# A nanobody against a winged helix protein from Bacteroidota

The target is a winged helix DNA-binding domain-containing protein from Bacteroidota, possibly one domain of it: MFKDLNPILHSQLRLTIISFLVSNGKSDFNKLKEISNATSGNISVQLKKLEKVNYISITKGFLNNYQHTSIEITKDGIDAFEEYVNAIKQYLK

The starting nanobody, numbered sequentially along its chain: QVQLVESGGGLVQAEGSLRLSCLVSGDVFSILEMGWYRQAPGKQREFVARILYGGTIKYADSVRGRFTISKDNSKKTLYLQMGSLQPEDTAVYYCRLVSDDQYWGQGTQVTVSS

Predicted structure:
Amino acid sequence: MFKDLNPILHSQLRLTIISFLVSNGKSDFNKLKEISNATSGNISVQLKKLEKVNYISITKGFLNNYQHTSIEITKDGIDAFEEYVNAIKQYLK
Amino acid sequence: QVQLVESGGGLVQAEGSLRLSCLVSGDVFSILEMGWYRQAPGKQREFVARILYGGTIKYADSVRGRFTISKDNSKKTLYLQMGSLQPEDTAVYYCRLVSDDQYWGQGTQVTVSS
Repeated sequence: MFKDLNPILHSQLRLTIISFLVSNGKSDFNKLKEISNATSGNISVQLKKLEKVNYISITKGFLNNYQHTSIEITKDGIDAFEEYVNAIKQYLK
Repeated sequence: QVQLVESGGGLVQAEGSLRLSCLVSGDVFSILEMGWYRQAPGKQREFVARILYGGTIKYADSVRGRFTISKDNSKKTLYLQMGSLQPEDTAVYYCRLVSDDQYWGQGTQVTVSS
């Protein structure tokens, strides 16, 4: 039986962001923009959606005297991603 | 607007049981997750149990085997069956719903006496 897929994660860009963060633990805005090849505006919108449901944590600060936006995966995000991966396996027939 | 109303809290002796309910009301388009969290006096709010979008259930280590989370979609109600209650389970228990944002109930007090 096909399982329902979490709609927050069923987005190419949001899935890319979450998948990268699961592998790396944390990242920053510029790196996520680079790996996704998305516009700054689109990345910002998607990060906000993920933050509102607590799948990521966003911290603003400074690194080497430059403004720096750090993004980190939460336990909620890891759990949701693992469930999504298990659900997508039902589509591999 | 989404509202969550917890009920079923109260005073119980150690080793006792309680069942908490959380009634979901309002216009909820898509529920991603529901869960229970708790906050004891002087402590941070902590995770207790969650049901994820696909039905996966997660428990905090401290309650695994003693608490059971479940939901009834027809009644729009989330439950937490709490067994083998101990004084350290004393807390305000909060219902959480995740959809387009996170929503929290007002909480219901659970007090376990020794």

Every structure and outcome here is computed, and none is measured.

## CDR1, CDR2 and the target's acidic helix

Y53F/K58R is likely detrimental to binding relative to the starting design. In CDR2, F53 keeps the tyrosine's contacts with the target's D4–P7 loop and its backbone hydrogen bond to target E83. Binder R58 keeps the salt bridge to target D79 and adds one to E82. The contacts do not explain the loss, and the start remains the working design.

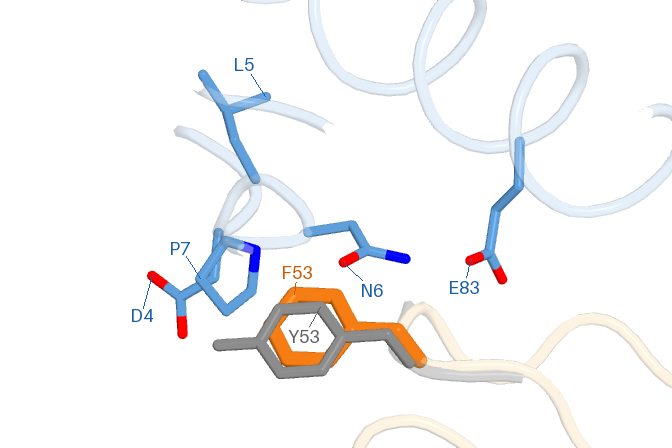
Y53F beside target D4–P7 and E83, with the old side chain gray, the new one orange and target residues blue. Only one of the repeated predictions is pictured each time, with dashes for its possible hydrogen bonds; the discussion ignores those that don't recur across predictions.

The predicted verdict on E33L/R50Y is improved binding. In CDR1, E33 hydrogen-bonds to target Y55 but sits close to the like-charged D76; leucine gives up the bond and removes that repulsion. In CDR2, R50 trades salt bridges with target D76 and D79 for a tyrosine that packs on D79 and hydrogen-bonds to it and K75. Binder L32, F47 and K58 also pick up target V53, K75 and E82, respectively, while Q102 loses its contacts. Charge relief and broader packing may both help. This becomes the working design.

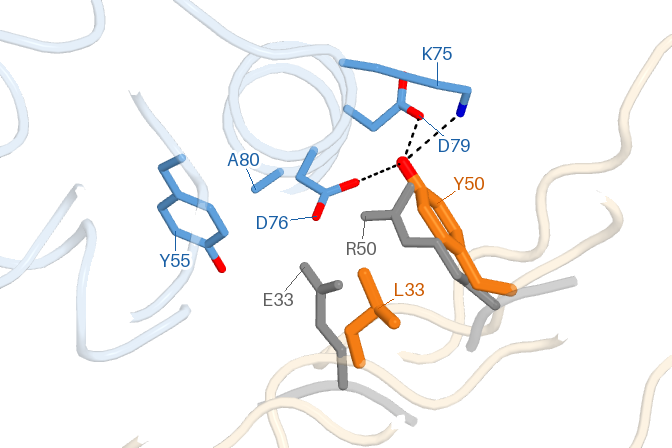
E33L and R50Y with target Y55, K75, D76, D79 and A80.

Judged against that design, L33S/Y53F confers improved predicted binding and is carried forward. Binder L33 only grazes target D76, and serine makes no steady contact. F53 covers the target's D4–P7 loop as tyrosine does, while binder Y50 loses its hydrogen bond to target K75. The gain has no evident source in the contacts. Y53F has now appeared in both a loss and a gain, so its own effect is unresolved.

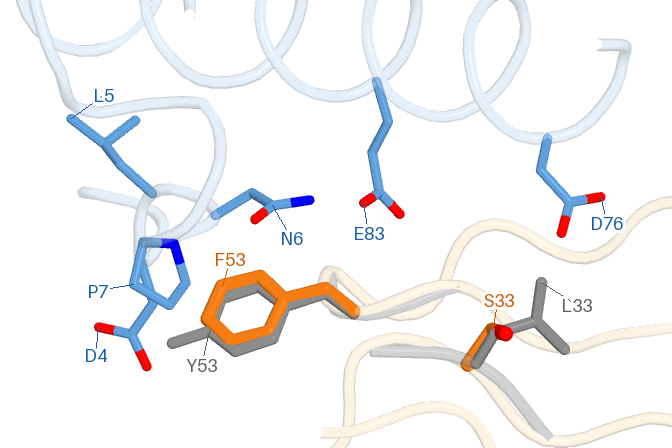
L33S and Y53F with target D4–P7, D76 and E83.

## The CDR2 turn and CDR3

The L52E/G54S/Q102I substitutions sharply reduce predicted affinity, and no reliable complex emerges. In the working design, L52 rests on target D79 and E83, the G54 backbone hydrogen-bonds to E83, and Q102 in CDR3 touches target N54. A glutamate beside two carboxylates is the obvious suspect, though the substitutions cannot be separated.

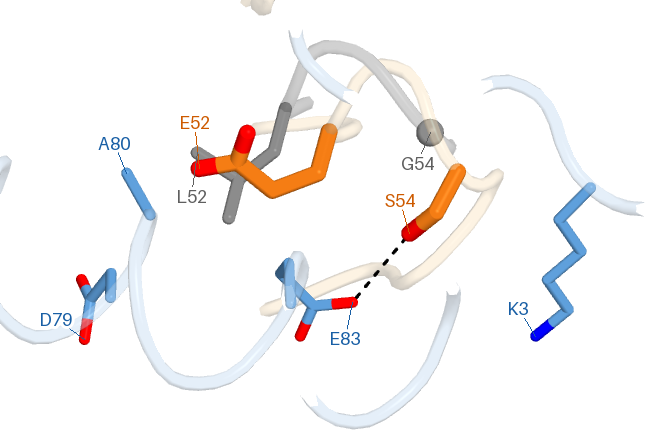
L52E and G54S with target K3, D79, A80 and E83.

Y50N/D101S is likely neutral for binding, and the working design stands. Binder N50 only brushes target D76, giving up the tyrosine's packing and hydrogen bonds to D76 and D79. In CDR3, S101 loses the aspartate's salt bridge to target K52. The contacts would suggest a loss, so neither set of interactions appears indispensable.

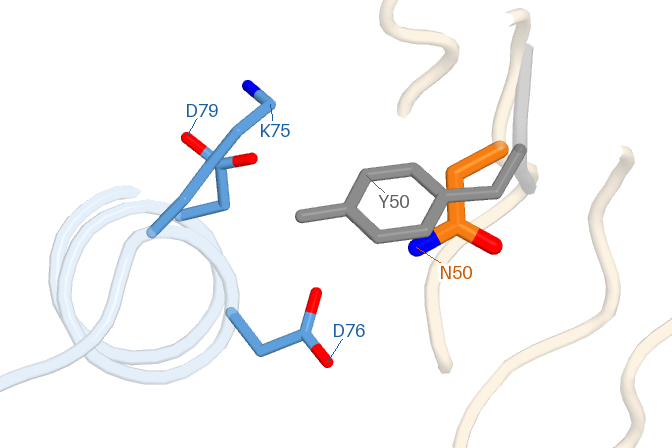
Y50N with target K75, D76 and D79.

The computed verdict on L32H/Y50F/S99G is greatly reduced binding, with no trustworthy pose. Binder L32 normally sits against target P7, I8 and V53, a nonpolar patch that may suit histidine less. Phenylalanine removes the hydrogen-bonding hydroxyl of binder Y50, and glycine could loosen CDR3 where S99 grazes target V53. Since Y50N is tolerated alongside D101S, the lost hydrogen bonds alone are an unlikely explanation.

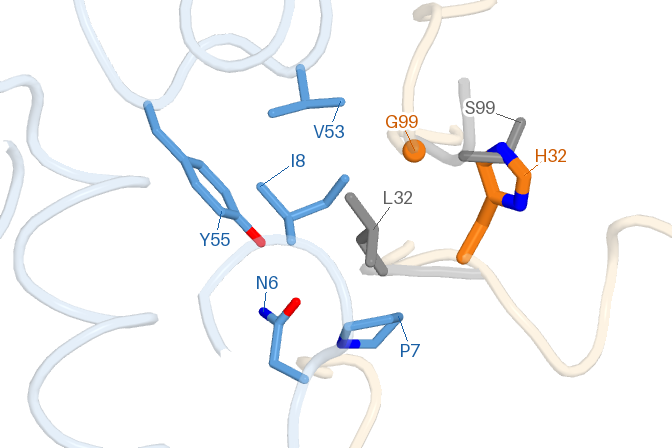
L32H and S99G, laid onto the earlier pose, with target N6, P7, I8, V53 and Y55.

Against the working design, Y50E/G55R/D101E confers much weaker predicted binding, and the nanobody cannot be placed with confidence. Binder E50 would face target D76 and D79, presumably repelling both. Arginine replaces a CDR2 glycine whose backbone bonds to target E83, while E101 lengthens the binder's partner for target K52 but keeps its charge.

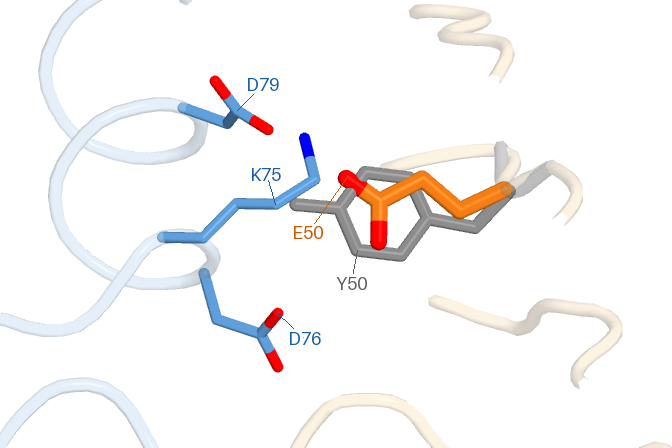
Y50E, laid onto the earlier pose, with target K75, D76 and D79.

The R96T/V98L pair strongly reduces computed affinity and leaves no dependable pose. Both residues are in CDR3, where R96 forms a salt bridge with target D76 and V98 packs against target V53. Threonine cannot replace the charge, and leucine may fit less well than the compact valine.

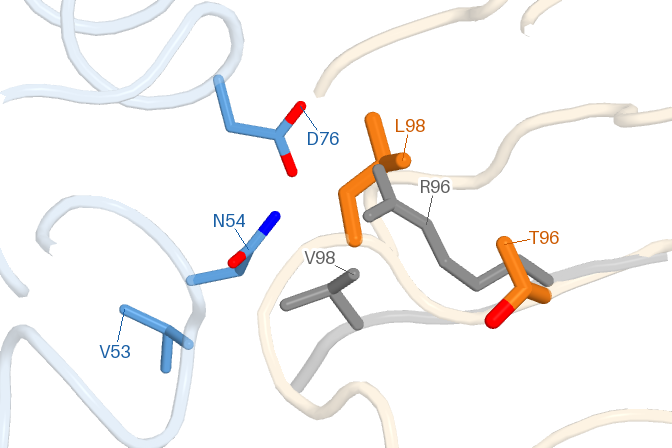
R96T and V98L, laid onto the earlier pose, with target V53, N54 and D76.

G55P/R96Y is likely very detrimental to binding, again without a credible complex. Proline has no backbone NH to offer target E83 and constrains the CDR2 turn. Tyrosine removes the binder's salt bridge to target D76. Both replacements of binder R96 accompany large losses, which suggests that its charge matters, though neither is tested alone.

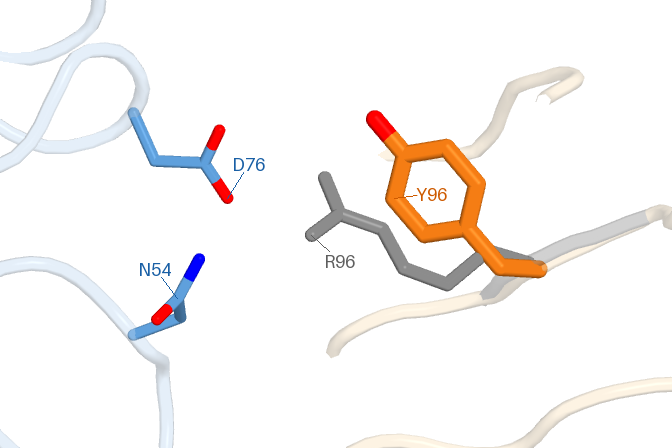
R96Y, laid onto the earlier pose, with target N54 and D76.

The prediction for F53M/G54R is much reduced binding. The pose shifts, and neither new residue holds a steady contact. The binder loses its ring on the target's D4–P7 loop, the backbone bonds from positions 54 and 55 to target E83, and the K58 salt bridge to target E82. This stretch of CDR2 seems to help set the nanobody's placement.

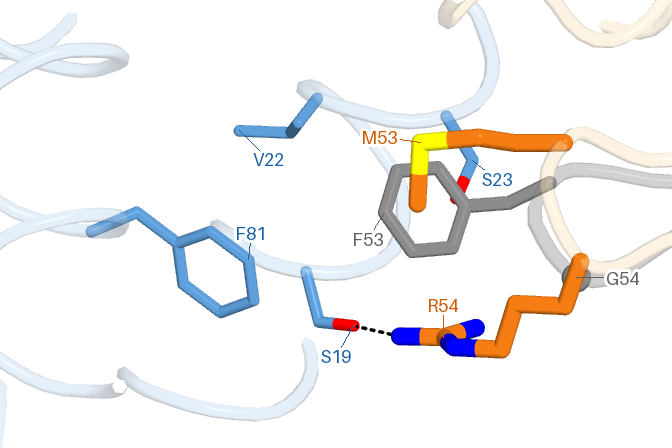
F53M and G54R, with the old binder laid onto the new pose, and target S19, V22, S23 and F81.

Judged against the working design, F53Y/G54P confers greatly diminished predicted binding, with no convincing pose. Tyrosine at binder position 53 has already been accommodated on the target's D4–P7 loop, so suspicion falls on proline. It removes the NH with which binder G54 can bond to target E83, and may distort the turn.

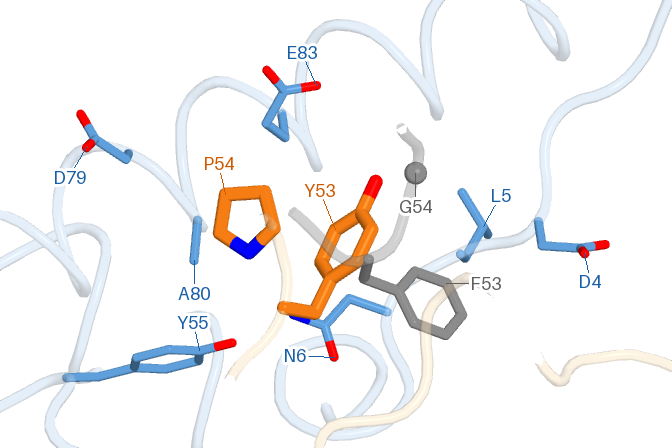
F53Y and G54P with target D4, L5, N6, Y55, D79, A80 and E83.

The Y50L/G55Q substitutions greatly lower predicted affinity, and the binding mode becomes uncertain. Binder L50 would offer no polar group to target D76 and D79. Glutamine keeps a backbone NH for target E83, but tight turns often need conformations that only glycine adopts easily, which may be the case at binder position 55.

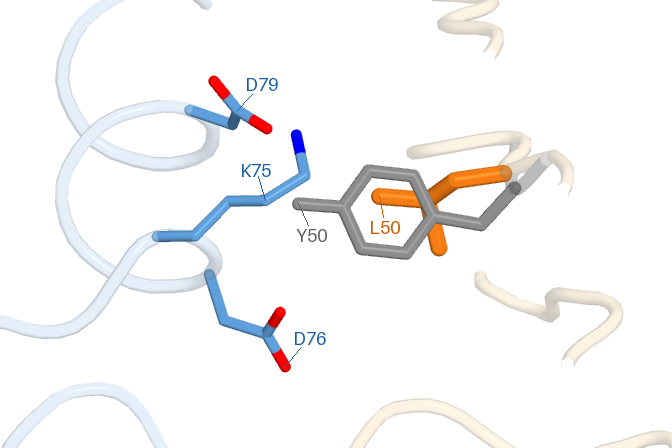
Y50L, laid onto the earlier pose, with target K75, D76 and D79.

## The loops around target P7 and V53

V98Y/S99R is likely to be strongly detrimental to binding, and yields no reliable placement. Binder V98 packs on target V53, and S99 just reaches it. Two much larger side chains may crowd this edge of CDR3, consistent with the earlier loss involving V98L.

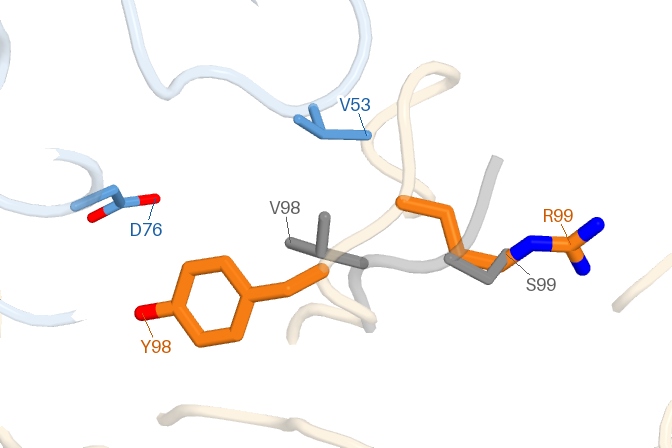
V98Y and S99R, laid onto the earlier pose, with target V53 and D76.

The modelled verdict on F29S/S30V/S99M is improved binding, and all three enter the working design. In CDR1, S30 hardly reaches target P7, whereas valine packs against its nonpolar ring. Binder position 29 makes no steady contact before or after, and M99 grazes target V53 as serine does. The valine is the most visible explanation, but is not isolated. Bulk at binder position 99 is evidently tolerable.

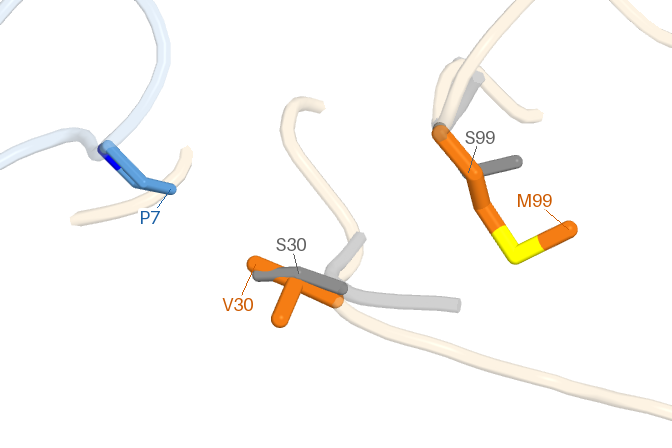
S30V and S99M with target P7.

## The contacts along target D76, D79 and E83

Compared with this new working design, L52R/G55K/T56N confers far weaker predicted binding. Binder R52 gains a salt bridge to target E83 but leaves D79. Binder K55 loses the glycine's backbone bond to E83, and N56 still touches E83 but loses both the backbone and side-chain bonds that threonine makes. Binder F47 and Y50 also release target K75 and D76. The added charge apparently cannot make up for a well-arranged set of hydrogen bonds.

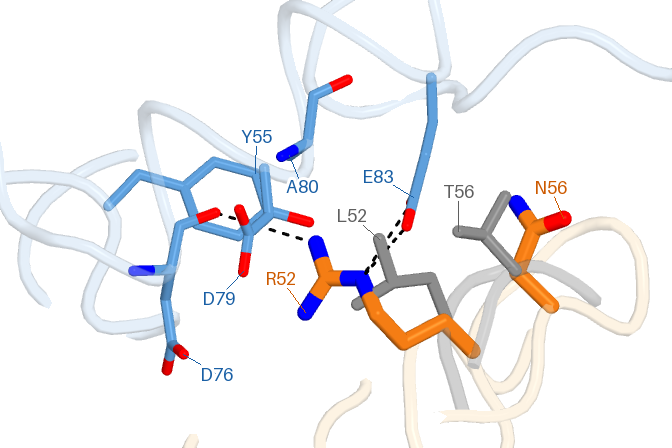
L52R and T56N with target Y55, D76, D79, A80 and E83.

The Y50G/L52K pair markedly reduces predicted affinity. Glycine abandons the binder's contacts from position 50 to target D76 and D79, while K52 packs on D79 and E83 as leucine does, without forming a salt bridge. Binder G55 and T56 lose their backbone bonds to E83, and F47 leaves target K75. The disturbance thus seems to spread through the CDR2 turn.

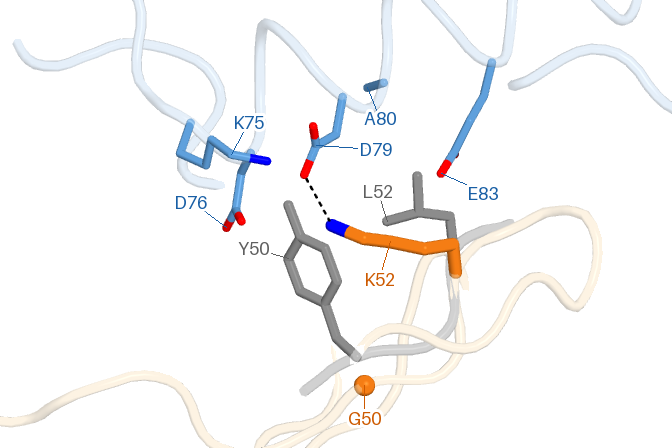
Y50G and L52K with target K75, D76, D79, A80 and E83.

Y50S/G54L/D101I is likely detrimental to binding. Binder S50 no longer reaches target D76 or D79, and I101 touches target K52 without the salt bridge. Binder L54 keeps its backbone bond to target E83 and adds packing on K3, D4 and E83; F53 gains a backbone bond to E83 as G55 loses one. Position 54 can therefore carry a side chain. Similar contacts at 50 and 101 are lost harmlessly in Y50N/D101S, so they may not explain this decline.

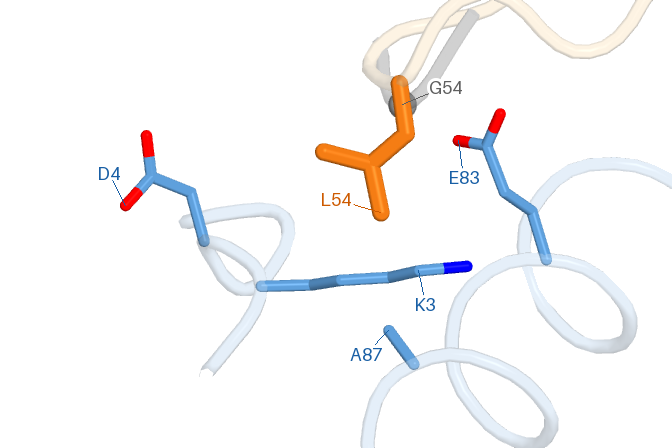
G54L with target K3, D4, E83 and A87.

The predicted verdict on Y50I/D100E/D101Y is reduced binding. Binder I50 merely skims target D76, E100 stays as marginal to target K52 and V53 as the aspartate, and Y101 packs on K52 without a salt bridge. Given Y50N/D101S, the cost may lie in placing less polar groups beside charged ones.

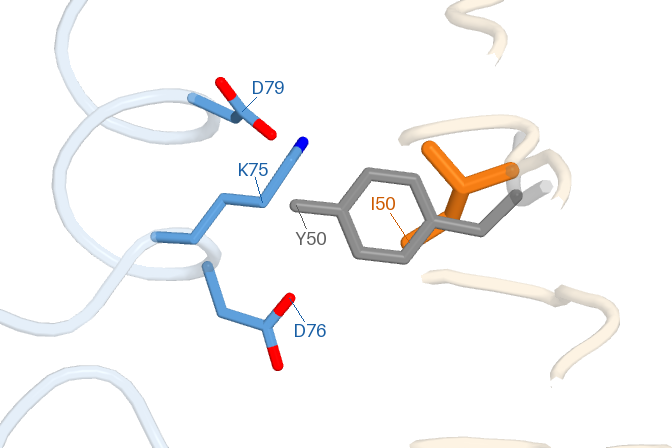
Y50I with target K75, D76 and D79.

## The nonpolar patch and the CDR3 edge

Judged against the working design, L32H/Q102Y confers diminished predicted binding. Binder H32 keeps target P7 and I8 but loses V53. Binder Y102 packs on target K52 and N54 but lacks the glutamine's backbone bond to K52, and Y50 loses its hydrogen bond to target D76. Both variants carrying L32H fare worse, consistent with a preference for leucine on this patch.

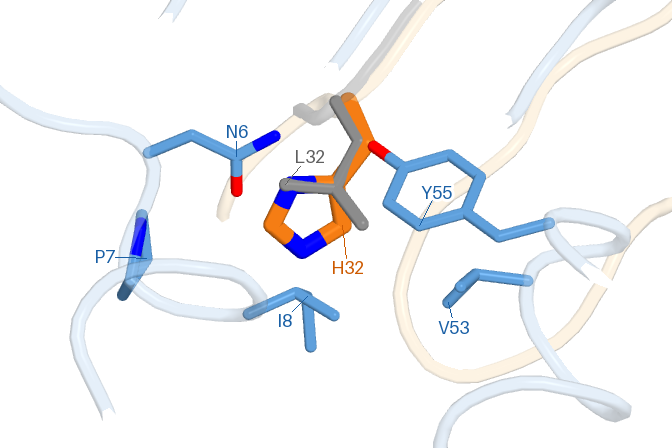
L32H with target N6, P7, I8, V53 and Y55.

## What this target wants

The best design carries F29S/S30V/E33S/R50Y/Y53F/S99M, has a confidently modelled interface, and is predicted to bind far better than the start: QVQLVESGGGLVQAEGSLRLSCLVSGDVSVILSMGWYRQAPGKQREFVAYILFGGTIKYADSVRGRFTISKDNSKKTLYLQMGSLQPEDTAVYYCRLVMDDQYWGQGTQVTVSS

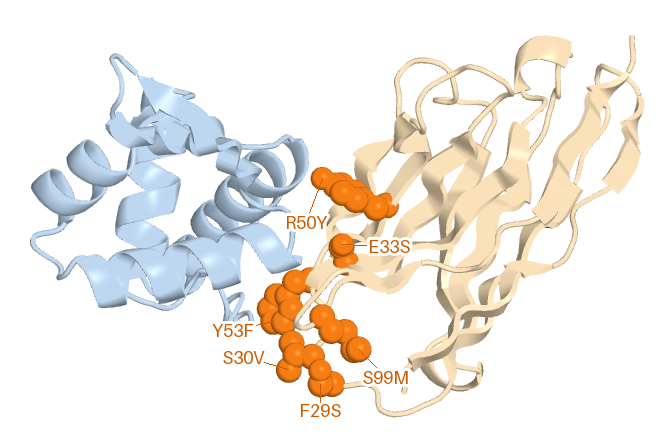
The final complex, with the target pale blue, the binder pale orange and side chains that differ from the start as orange spheres.

Every step changes several residues, so individual preferences remain inferences. On the target's N-terminal loop and V53, the predictions favor nonpolar packing: binder V30 on P7, L32 across P7, I8 and V53, an aromatic ring at binder position 53 along D4–P7, and a compact V98 against V53.

Along the acidic helix, they favor an intact CDR2 turn, with binder G54, G55 and T56 hydrogen-bonding to target E83 and L52 packed alongside. Binder R96 pairs with target D76, K58 pairs with D79 and E82, and framework F47 rests on K75. Binder position 50 does best with a neutral hydrogen-bonding side chain, tyrosine or possibly asparagine. The salt bridge from binder D101 to target K52 appears more negotiable.

The predictions disfavor acidic residues at binder positions 33, 50 and 52, proline in the turn, replacement of G55 or R96, and extra bulk at 98. Nor do they reward simply adding positive charge to CDR2: around target E83, the geometry of the hydrogen bonds appears to matter more.